# Design review: an antibody Fv against a Salinibacter ruber plasmid mobilization protein

The target was a plasmid mobilization protein from Salinibacter ruber.

Target sequence: MAKKDQQLTVRVSEEEKREIERRAGAAGRSVSRYLAEAGLSDDGQMEEEKRAELMEELGDILEELQAIGTNVNQIAYRLNARKPVPPEAVERAAEAVEQASDVVIEAIEEVA

Starting Fv, numbered sequentially along each chain: VH: QVQLQQSDAELVKPGASVKISCKASGYTFTSYKMHWAKQKPEQGLEWIGYINPRNGVTKYNEKFKGKATLTADKSSSTAYMQLNSLTSEDSAVYFCKRGLYKHWGQGTTLTVSS VL: DIQMTQSPASLSVSVGETVTITCRASENVRIYLAWYQQKQGKSPQLLVYAAKLLADGVPSRFSGSGSGTQYSLKINSLQSEDFGSYYCQHSLSTPFTFGGGTRLEIK

Predicted structure:
Amino acid sequence: MAKKDQQLTVRVSEEEKREIERRAGAAGRSVSRYLAEAGLSDDGQMEEEKRAELMEELGDILEELQAIGTNVNQIAYRLNARKPVPPEAVERAAEAVEQASDVVIEAIEEVA
Amino acid sequence: QVQLQQSDAELVKPGASVKISCKASGYTFTSYKMHWAKQKPEQGLEWIGYINPRNGVTKYNEKFKGKATLTADKSSSTAYMQLNSLTSEDSAVYFCKRGLYKHWGQGTTLTVSS
Amino acid sequence: DIQMTQSPASLSVSVGETVTITCRASENVRIYLAWYQQKQGKSPQLLVYAAKLLADGVPSRFSGSGSGTQYSLKINSLQSEDFGSYYCQHSLSTPFTFGGGTRLEIK
Repeated sequence: MAKKDQQLTVRVSEEEKREIERRAGAAGRSVSRYLAEAGLSDDGQMEEEKRAELMEELGDILEELQAIGTNVNQIAYRLNARKPVPPEAVERAAEAVEQASDVVIEAIEEVA
Repeated sequence: QVQLQQSDAELVKPGASVKISCKASGYTFTSYKMHWAKQKPEQGLEWIGYINPRNGVTKYNEKFKGKATLTADKSSSTAYMQLNSLTSEDSAVYFCKRGLYKHWGQGTTLTVSS
Repeated sequence: DIQMTQSPASLSVSVGETVTITCRASENVRIYLAWYQQKQGKSPQLLVYAAKLLADGVPSRFSGSGSGTQYSLKINSLQSEDFGSYYCQHSLSTPFTFGGGTRLEIK
């Protein structure tokens, strides 16, 4: 049987205090209970891990977009110089756009 | 909510054709490609192809060209796969799938039996 | 066509163990890799998309990793509901081939 005889003290801004009080009230809880439940929640740790994975993957998606941009610039350069563009280069660029777009669309749906 | 409702199981004779439907709801039908996959009990999943309902463009796994034909009807939000010249090798569960990842139909079991 | 070689083909393990399933692609598939779980008689269910991103509602004991030609799905602290079949699939270019599958059985 654990007694509730320990205390945690945190310093917050006035804005933070108002928002914490608002959230605790909306949840029907005291501020102390709200903070204890939030701090003990597995959801808080899982959210941080998911966020880190998303940030890393956003970097990988950015690399895909940059590679597409490079290929499109090469196509545009050749067209502006009135040089031939291999048909397969255009096809590869179009496919890359479609695949990256499909990934982004599905990722947006997953986080929405 | 996204739902893909496939047509009922089929029992057919060799040499026949069958048309499996996949009725979509809960999203804009023309915003996602519709993919199809085959699964035999012992052999895992095979990608058949997709159709883009917006413009009718299809892509097929070469293995299924001539076997499968993919179509889509925008007015009913329904994708179709026709399988021709059926043999026992075509007996499988067939799935539709919206887009790359998450949403699968419930599967349609096709049994080709003499 | 890009070949997806998945290993092991089957695995017999106990609840609480940690499992790693691998897929090797015959060419670099970059971020275009997904993992699915399939229970017998059911449709596949997405676990991981874009190689590393966990699908909504999937327990955190699942994780995807890898790049290039080597990709892994890890299941920490296996639960009884995790038994079933697992598949990878690439979506870099058509055909979007699947791995051969891994059947995960209770020991």

All structures and binding effects described here were predicted by computation, and none was measured.

## Trial 1: heavy R98T/G99S and light L53F/L54I

In the starting baseline, heavy Arg98 formed a salt bridge with target Glu109, and light Leu53 lay against target Leu54 and Glu57. Heavy Gly99 and light Leu54 had no stable contacts. Swapping all four gave a large predicted loss, and the variant could not be placed reliably on the target. Removing the salt bridge was a plausible cause, though no swap was isolated here.

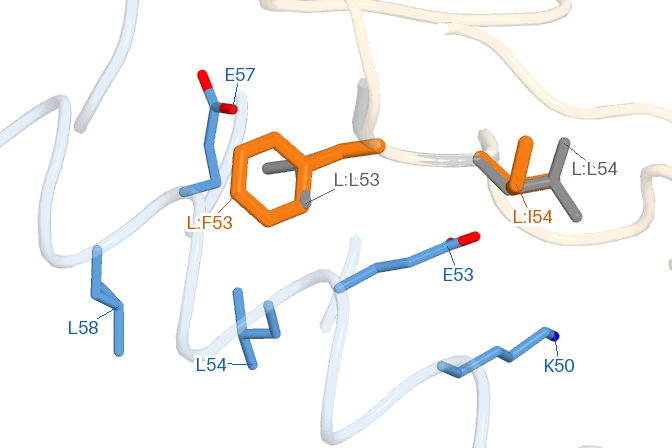
Light L53F/L54I overlaid on the earlier pose near target Lys50, Glu53, Leu54, Glu57 and Leu58, with old side chains gray, new ones orange and target residues blue. Each close-up shows one of several predicted models, with close polar atoms joined by dashes; the description keeps to bonds found in a majority of the models.

## Trial 2: light Y32N

Light Tyr32, in CDR-L1, hydrogen-bonded to target Glu64 and also rested on target Gln99, Ala100 and Val103. Asparagine in its place was predicted to be deleterious. No dependable pose emerged, probably because a short amide could not cover the helical surface that the ring had occupied.

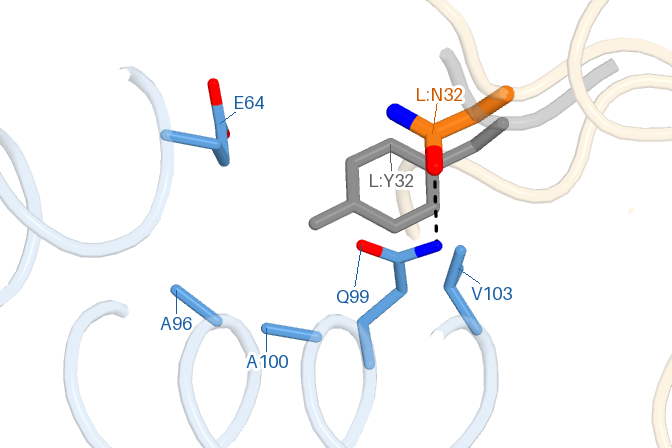
Light Y32N beside target Glu64, Ala96, Gln99, Ala100 and Val103.

## Trial 3: light Y32W

The same tyrosine, lodged between target Glu64 and the patch around Val103, became tryptophan. This variant came out behind the baseline in the prediction, and its placement was uncertain. Tryptophan is bulkier and lacks the hydroxyl, so the two swaps together suggested that the site needed tyrosine's particular size and hydrogen-bond geometry.

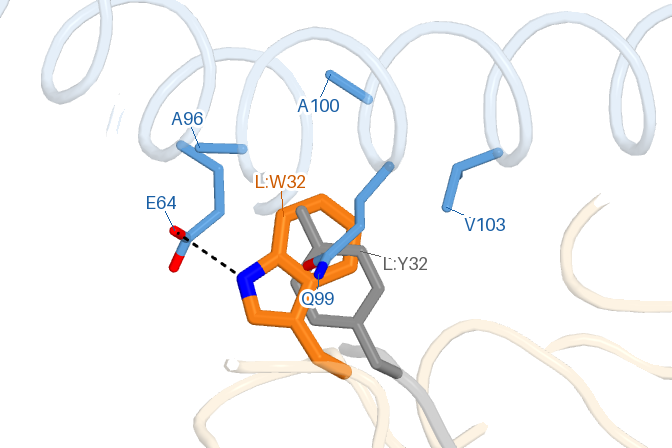
Light Y32W with target Glu64, Ala96, Gln99, Ala100 and Val103.

## Trial 4: light K52R

Light Lys52, in CDR-L2, made salt bridges with target Glu56 and Asp60. The swap to arginine brought a predicted gain and entered the baseline.

Arginine kept those bridges and added one to target Glu57. Its broad guanidinium group likely suited the clustered carboxylates better than lysine's single amine. Elsewhere, target Glu106 gained a contact with heavy Tyr32 and a hydrogen bond from the backbone of heavy Tyr101.

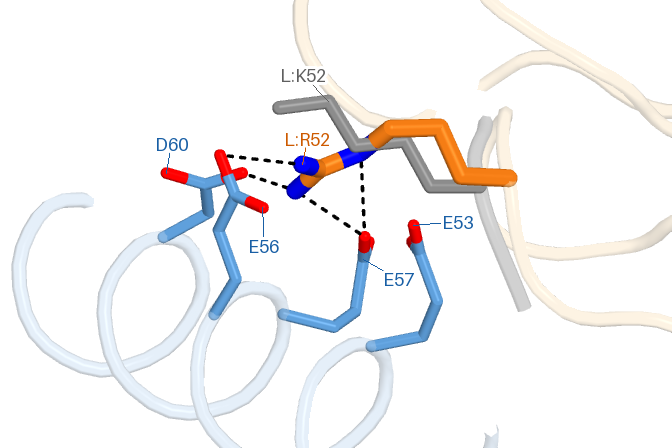
Light K52R among target Glu53, Glu56, Glu57 and Asp60.

## Trial 5: heavy R98K/G99R/Y101K and light Y49N

In CDR-H3, heavy Arg98 paired with target Glu109, while heavy Gly99 grazed target Glu106 and heavy Tyr101 leaned on it and hydrogen-bonded to it. Light Tyr49, a framework residue, covered target Ala107 and Glu110. The combined swaps were computed to be strongly unfavorable, leaving no trustworthy pose. Extra positive charge apparently could not make up for losing two rings and reshaping the loop, even against this acidic surface.

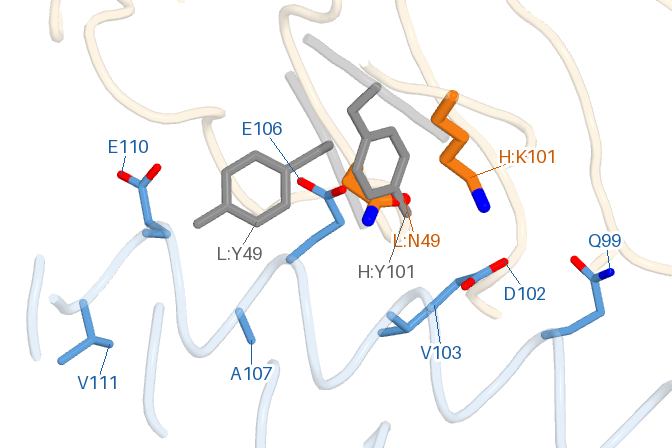
Light Y49N and heavy Y101K near target residues including Val103, Glu106, Ala107 and Glu110.

## Trial 6: heavy Y101F

Heavy Tyr101 met target Glu106 through packing and a backbone hydrogen bond. Removing its hydroxyl was predicted to be neutral, and the baseline stood.

Phenylalanine preserved both interactions and also reached target Val103, so the hydroxyl seemed dispensable. Light Ser91 gained a backbone hydrogen bond to target Gln99, while heavy Tyr32 lost touch with target Glu106.

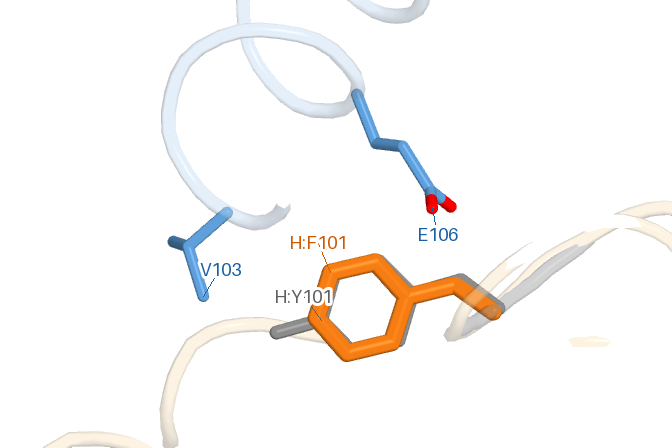
Heavy Y101F beside target Val103 and Glu106, with the old binder overlaid on the new pose.

## Trial 7: heavy Y101F and light S91A/L92K/S93Y

The phenylalanine swap next to target Glu106 was combined with three in CDR-L3. There, light Ser91 and Leu92 only brushed target Gln99, and light Ser93 had no lasting contact. The set came out ahead in the prediction, and all four swaps were carried forward.

Heavy Phe101 behaved as before. Light Ala91 made a backbone hydrogen bond to target Gln99, light Lys92 stayed marginal, and light Tyr93 settled against target Arg92. Because Y101F alone had been neutral, the gain probably involved the light swaps. The new tyrosine contact was a candidate, since the backbone bond had also appeared in trial 6, but it was not tested alone.

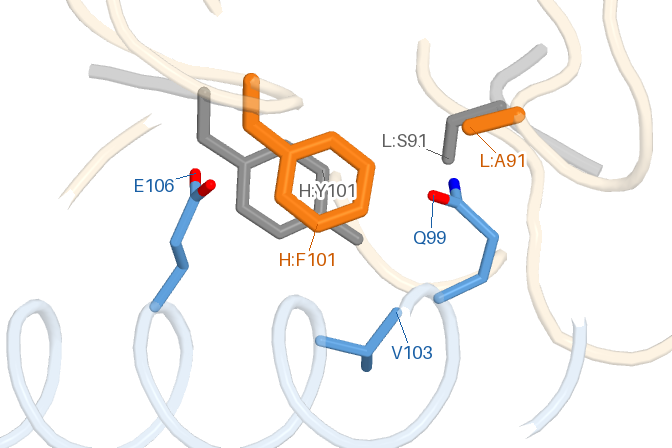
Heavy Y101F and light S91A with target Gln99, Val103 and Glu106.

## Trial 8: light A51G

Light Ala51, in CDR-L2, had no steady contact with the target. Trimming it to glycine was predicted to be beneficial, and the swap joined the baseline.

Glycine made no stable contact either. However, heavy Lys33 gained a hydrogen bond to target Gln99, and light Arg30 reached target Asp60 and formed a salt bridge with target Glu63. Added backbone freedom may have let the Fv seat differently, but local contacts did not explain the result.

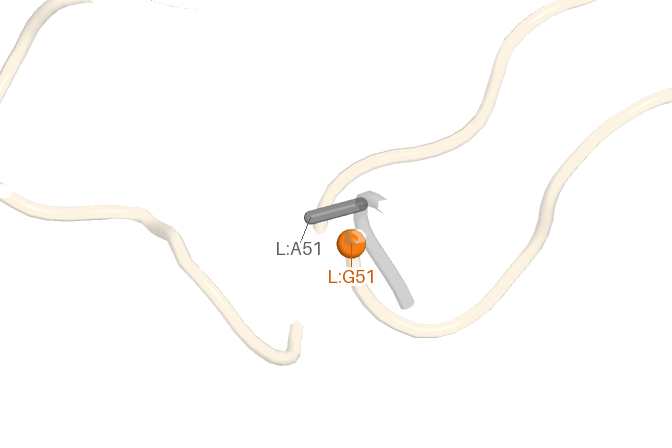
Light A51G, with no target residue close enough to be drawn.

## Trial 9: light L53F

Light Leu53 sat against target Glu53, Leu54 and Glu57. Phenylalanine there was predicted to be harmless but no improvement, so it was not kept.

The ring touched target Glu53, Glu56, Glu57 and Asp60. Target Glu57 traded its salt bridge with light Arg52 for a hydrogen bond with light Tyr49, and such exchanges may have cancelled out. This swap alone was therefore unlikely to explain the loss in trial 1.

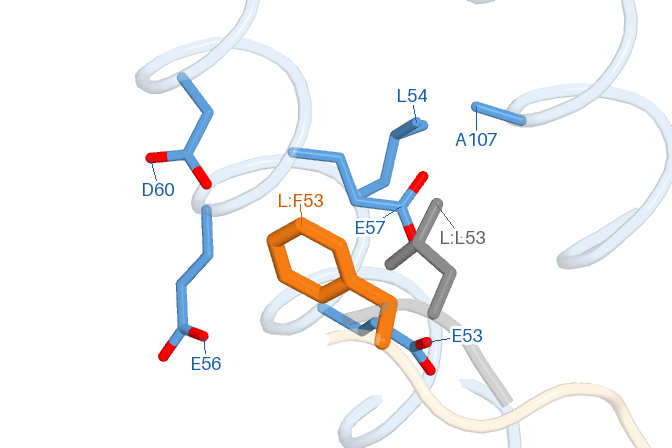
Light L53F near target Glu53, Leu54, Glu56, Glu57, Asp60 and Ala107.

## Trial 10: light F96Q

Light Phe96, in CDR-L3, rested on target Gln99. Its swap to glutamine was computed to make little difference, and the baseline was retained. Glutamine only skimmed that residue, and light Arg30 lost its bridge to target Glu63. Neither contact appeared essential.

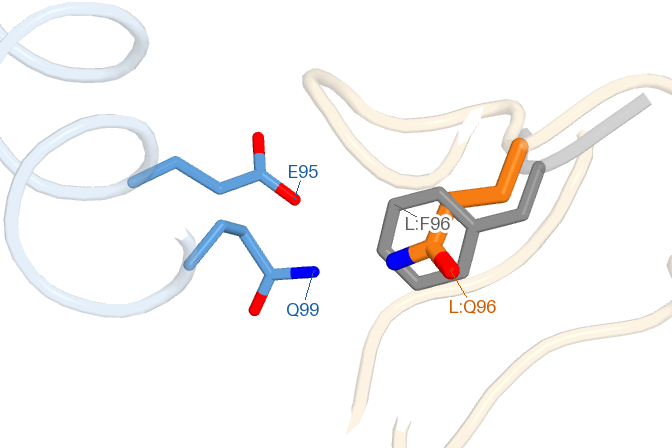
Light F96Q beside target Glu95 and Gln99.

## Trial 11: heavy L100Y and light F96Y

Heavy Leu100 nestled among target Asp102, Val103 and Glu106, with a backbone hydrogen bond to the last, while light Phe96 touched target Gln99. Tyrosine at both positions produced a large predicted loss.

Both tyrosines hydrogen-bonded to target Gln99, and heavy Tyr100 also bonded to target Asp102. The backbone bond survived, but leucine's packing on target Val103 and Glu106 disappeared, as did a hydrogen bond from light Thr94 to target Glu95. New polar bonds probably failed to repay the lost nonpolar fit, although either swap could have contributed.

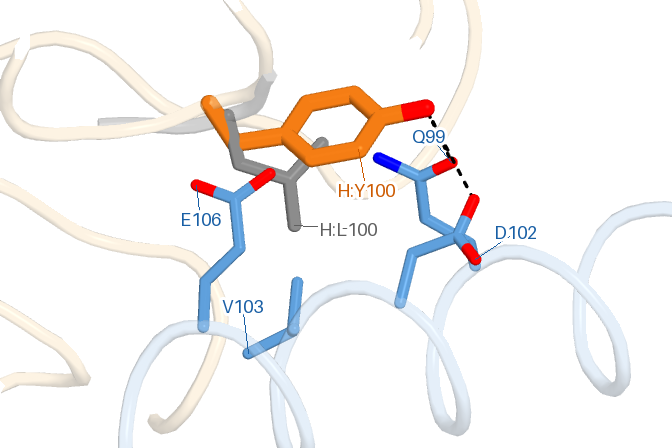
Heavy L100Y with target Gln99, Asp102, Val103 and Glu106.

## Trial 12: light L53G

This swap removed the side chain of light Leu53 from its place on target Glu53, Leu54 and Glu57. The variant came out level with the baseline in the prediction and was not adopted.

Glycine scarcely reached target Glu57, which again switched from light Arg52 to light Tyr49. With both phenylalanine and glycine tolerated, side-chain size here seemed to matter little.

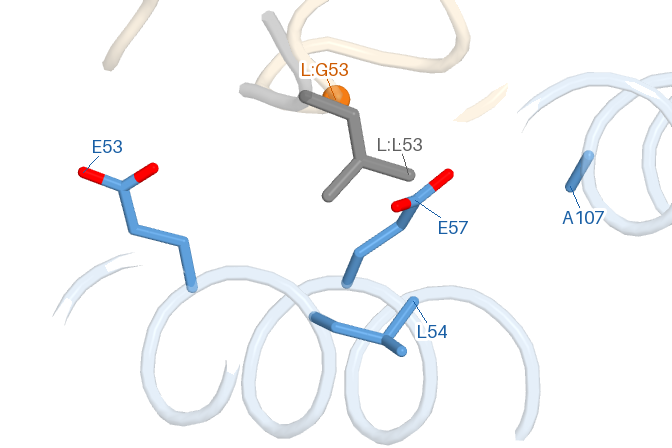
Light L53G near target Glu53, Leu54, Glu57 and Ala107.

## Trial 13: heavy F101L and light I31M/Y49W/Y93H

Heavy Phe101 contacted target Val103 and Glu106, and light Ile31 spanned target Asp60, Ile61, Glu64 and Val103. Light Tyr49 lay on target Ala107 and Glu110, and light Tyr93 on target Arg92, Glu95 and Ala96. Replacing all four was predicted to be very harmful.

Light Trp49 kept the same partners, but heavy Leu101 retained only target Glu106, light Met31 held only target Ile61, and light His93 made just glancing contact. The loss likely reflected thinner packing at several sites, notably around target Val103.

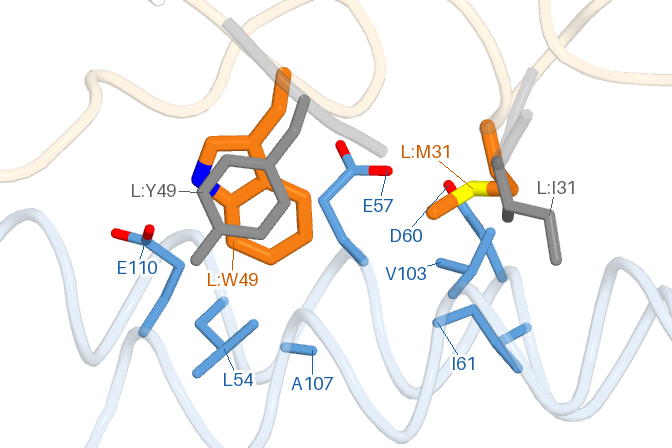
Light I31M/Y49W with target residues including Asp60, Ile61, Val103, Ala107 and Glu110.

## Trial 14: heavy F101H

Heavy Phe101, lying against target Val103 and Glu106, became histidine. The swap was computed to be unfavorable. Histidine kept the backbone hydrogen bond to target Glu106 but lost the side-chain packing. Since tyrosine and phenylalanine had performed alike, the site appeared to prefer a larger, less polar ring than imidazole.

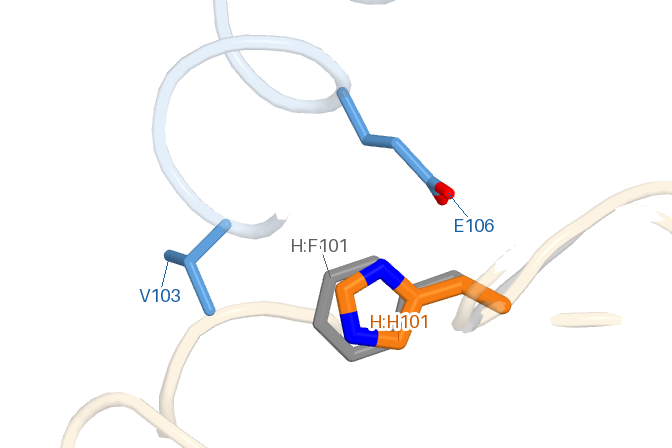
Heavy F101H beside target Val103 and Glu106.

## Trial 15: light R30G/A50G

Light Arg30 touched target Asp60 and paired with target Glu63, while light Ala50 contacted target Glu57. Glycine at both positions was predicted to be helpful, and the pair entered the baseline.

Light Gly30 had no stable contact and light Gly50 only grazed target Glu57, but light Tyr32 gained a hydrogen bond to the backbone of target Ala96. The glycines may have let the neighboring loops settle more comfortably. Their own contacts did not account for the gain, and their effects were not separated.

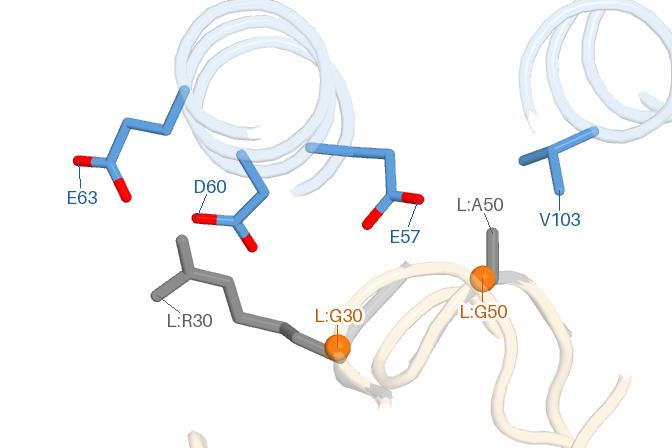
Light R30G/A50G near target Glu57, Asp60, Glu63 and Val103.

## The final design

The best design came from trial 15 and finished far ahead of the start in the prediction, with a confidently modelled interface. It carried heavy Y101F and light R30G/A50G/A51G/K52R/S91A/L92K/S93Y.

Final sequence: VH: QVQLQQSDAELVKPGASVKISCKASGYTFTSYKMHWAKQKPEQGLEWIGYINPRNGVTKYNEKFKGKATLTADKSSSTAYMQLNSLTSEDSAVYFCKRGLFKHWGQGTTLTVSS VL: DIQMTQSPASLSVSVGETVTITCRASENVGIYLAWYQQKQGKSPQLLVYGGRLLADGVPSRFSGSGSGTQYSLKINSLQSEDFGSYYCQHAKYTPFTFGGGTRLEIK

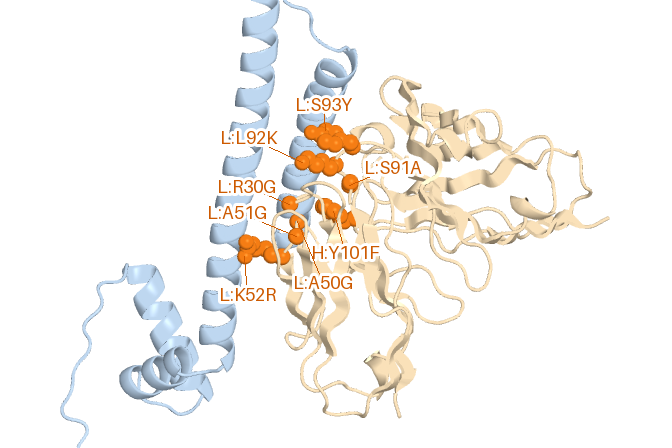
The whole final complex, with the target pale blue, the binder pale orange and side chains that differ from the start as orange spheres.

## What this target wants from a binder

The predictions favored a snug nonpolar center around target Val103, formed by light Ile31 and Tyr32 and heavy Leu100 and Phe101. They preferred tyrosine at light 32 and phenylalanine or tyrosine at heavy 101. Branched aliphatic side chains looked safest at light 31 and heavy 100, though these were changed only in combinations.

Around that center, the favored designs met acidic helices with positive side chains. Light Arg52 faced target Glu53, Glu57 and Asp60, and heavy Lys33, Lys59, Arg98 and Lys102 lined the target stretch from Glu95 to Glu110. Light Tyr49 and Tyr93 added aromatic contacts. Glycine was favored at light 51 and jointly at light 30 and 50, while light 53 and 96 tolerated the single swaps tried.

The predictions argued against replacing light Tyr32 or putting histidine at heavy 101. The combined swaps also warned against giving up close packing for extra charge or hydrogen bonds.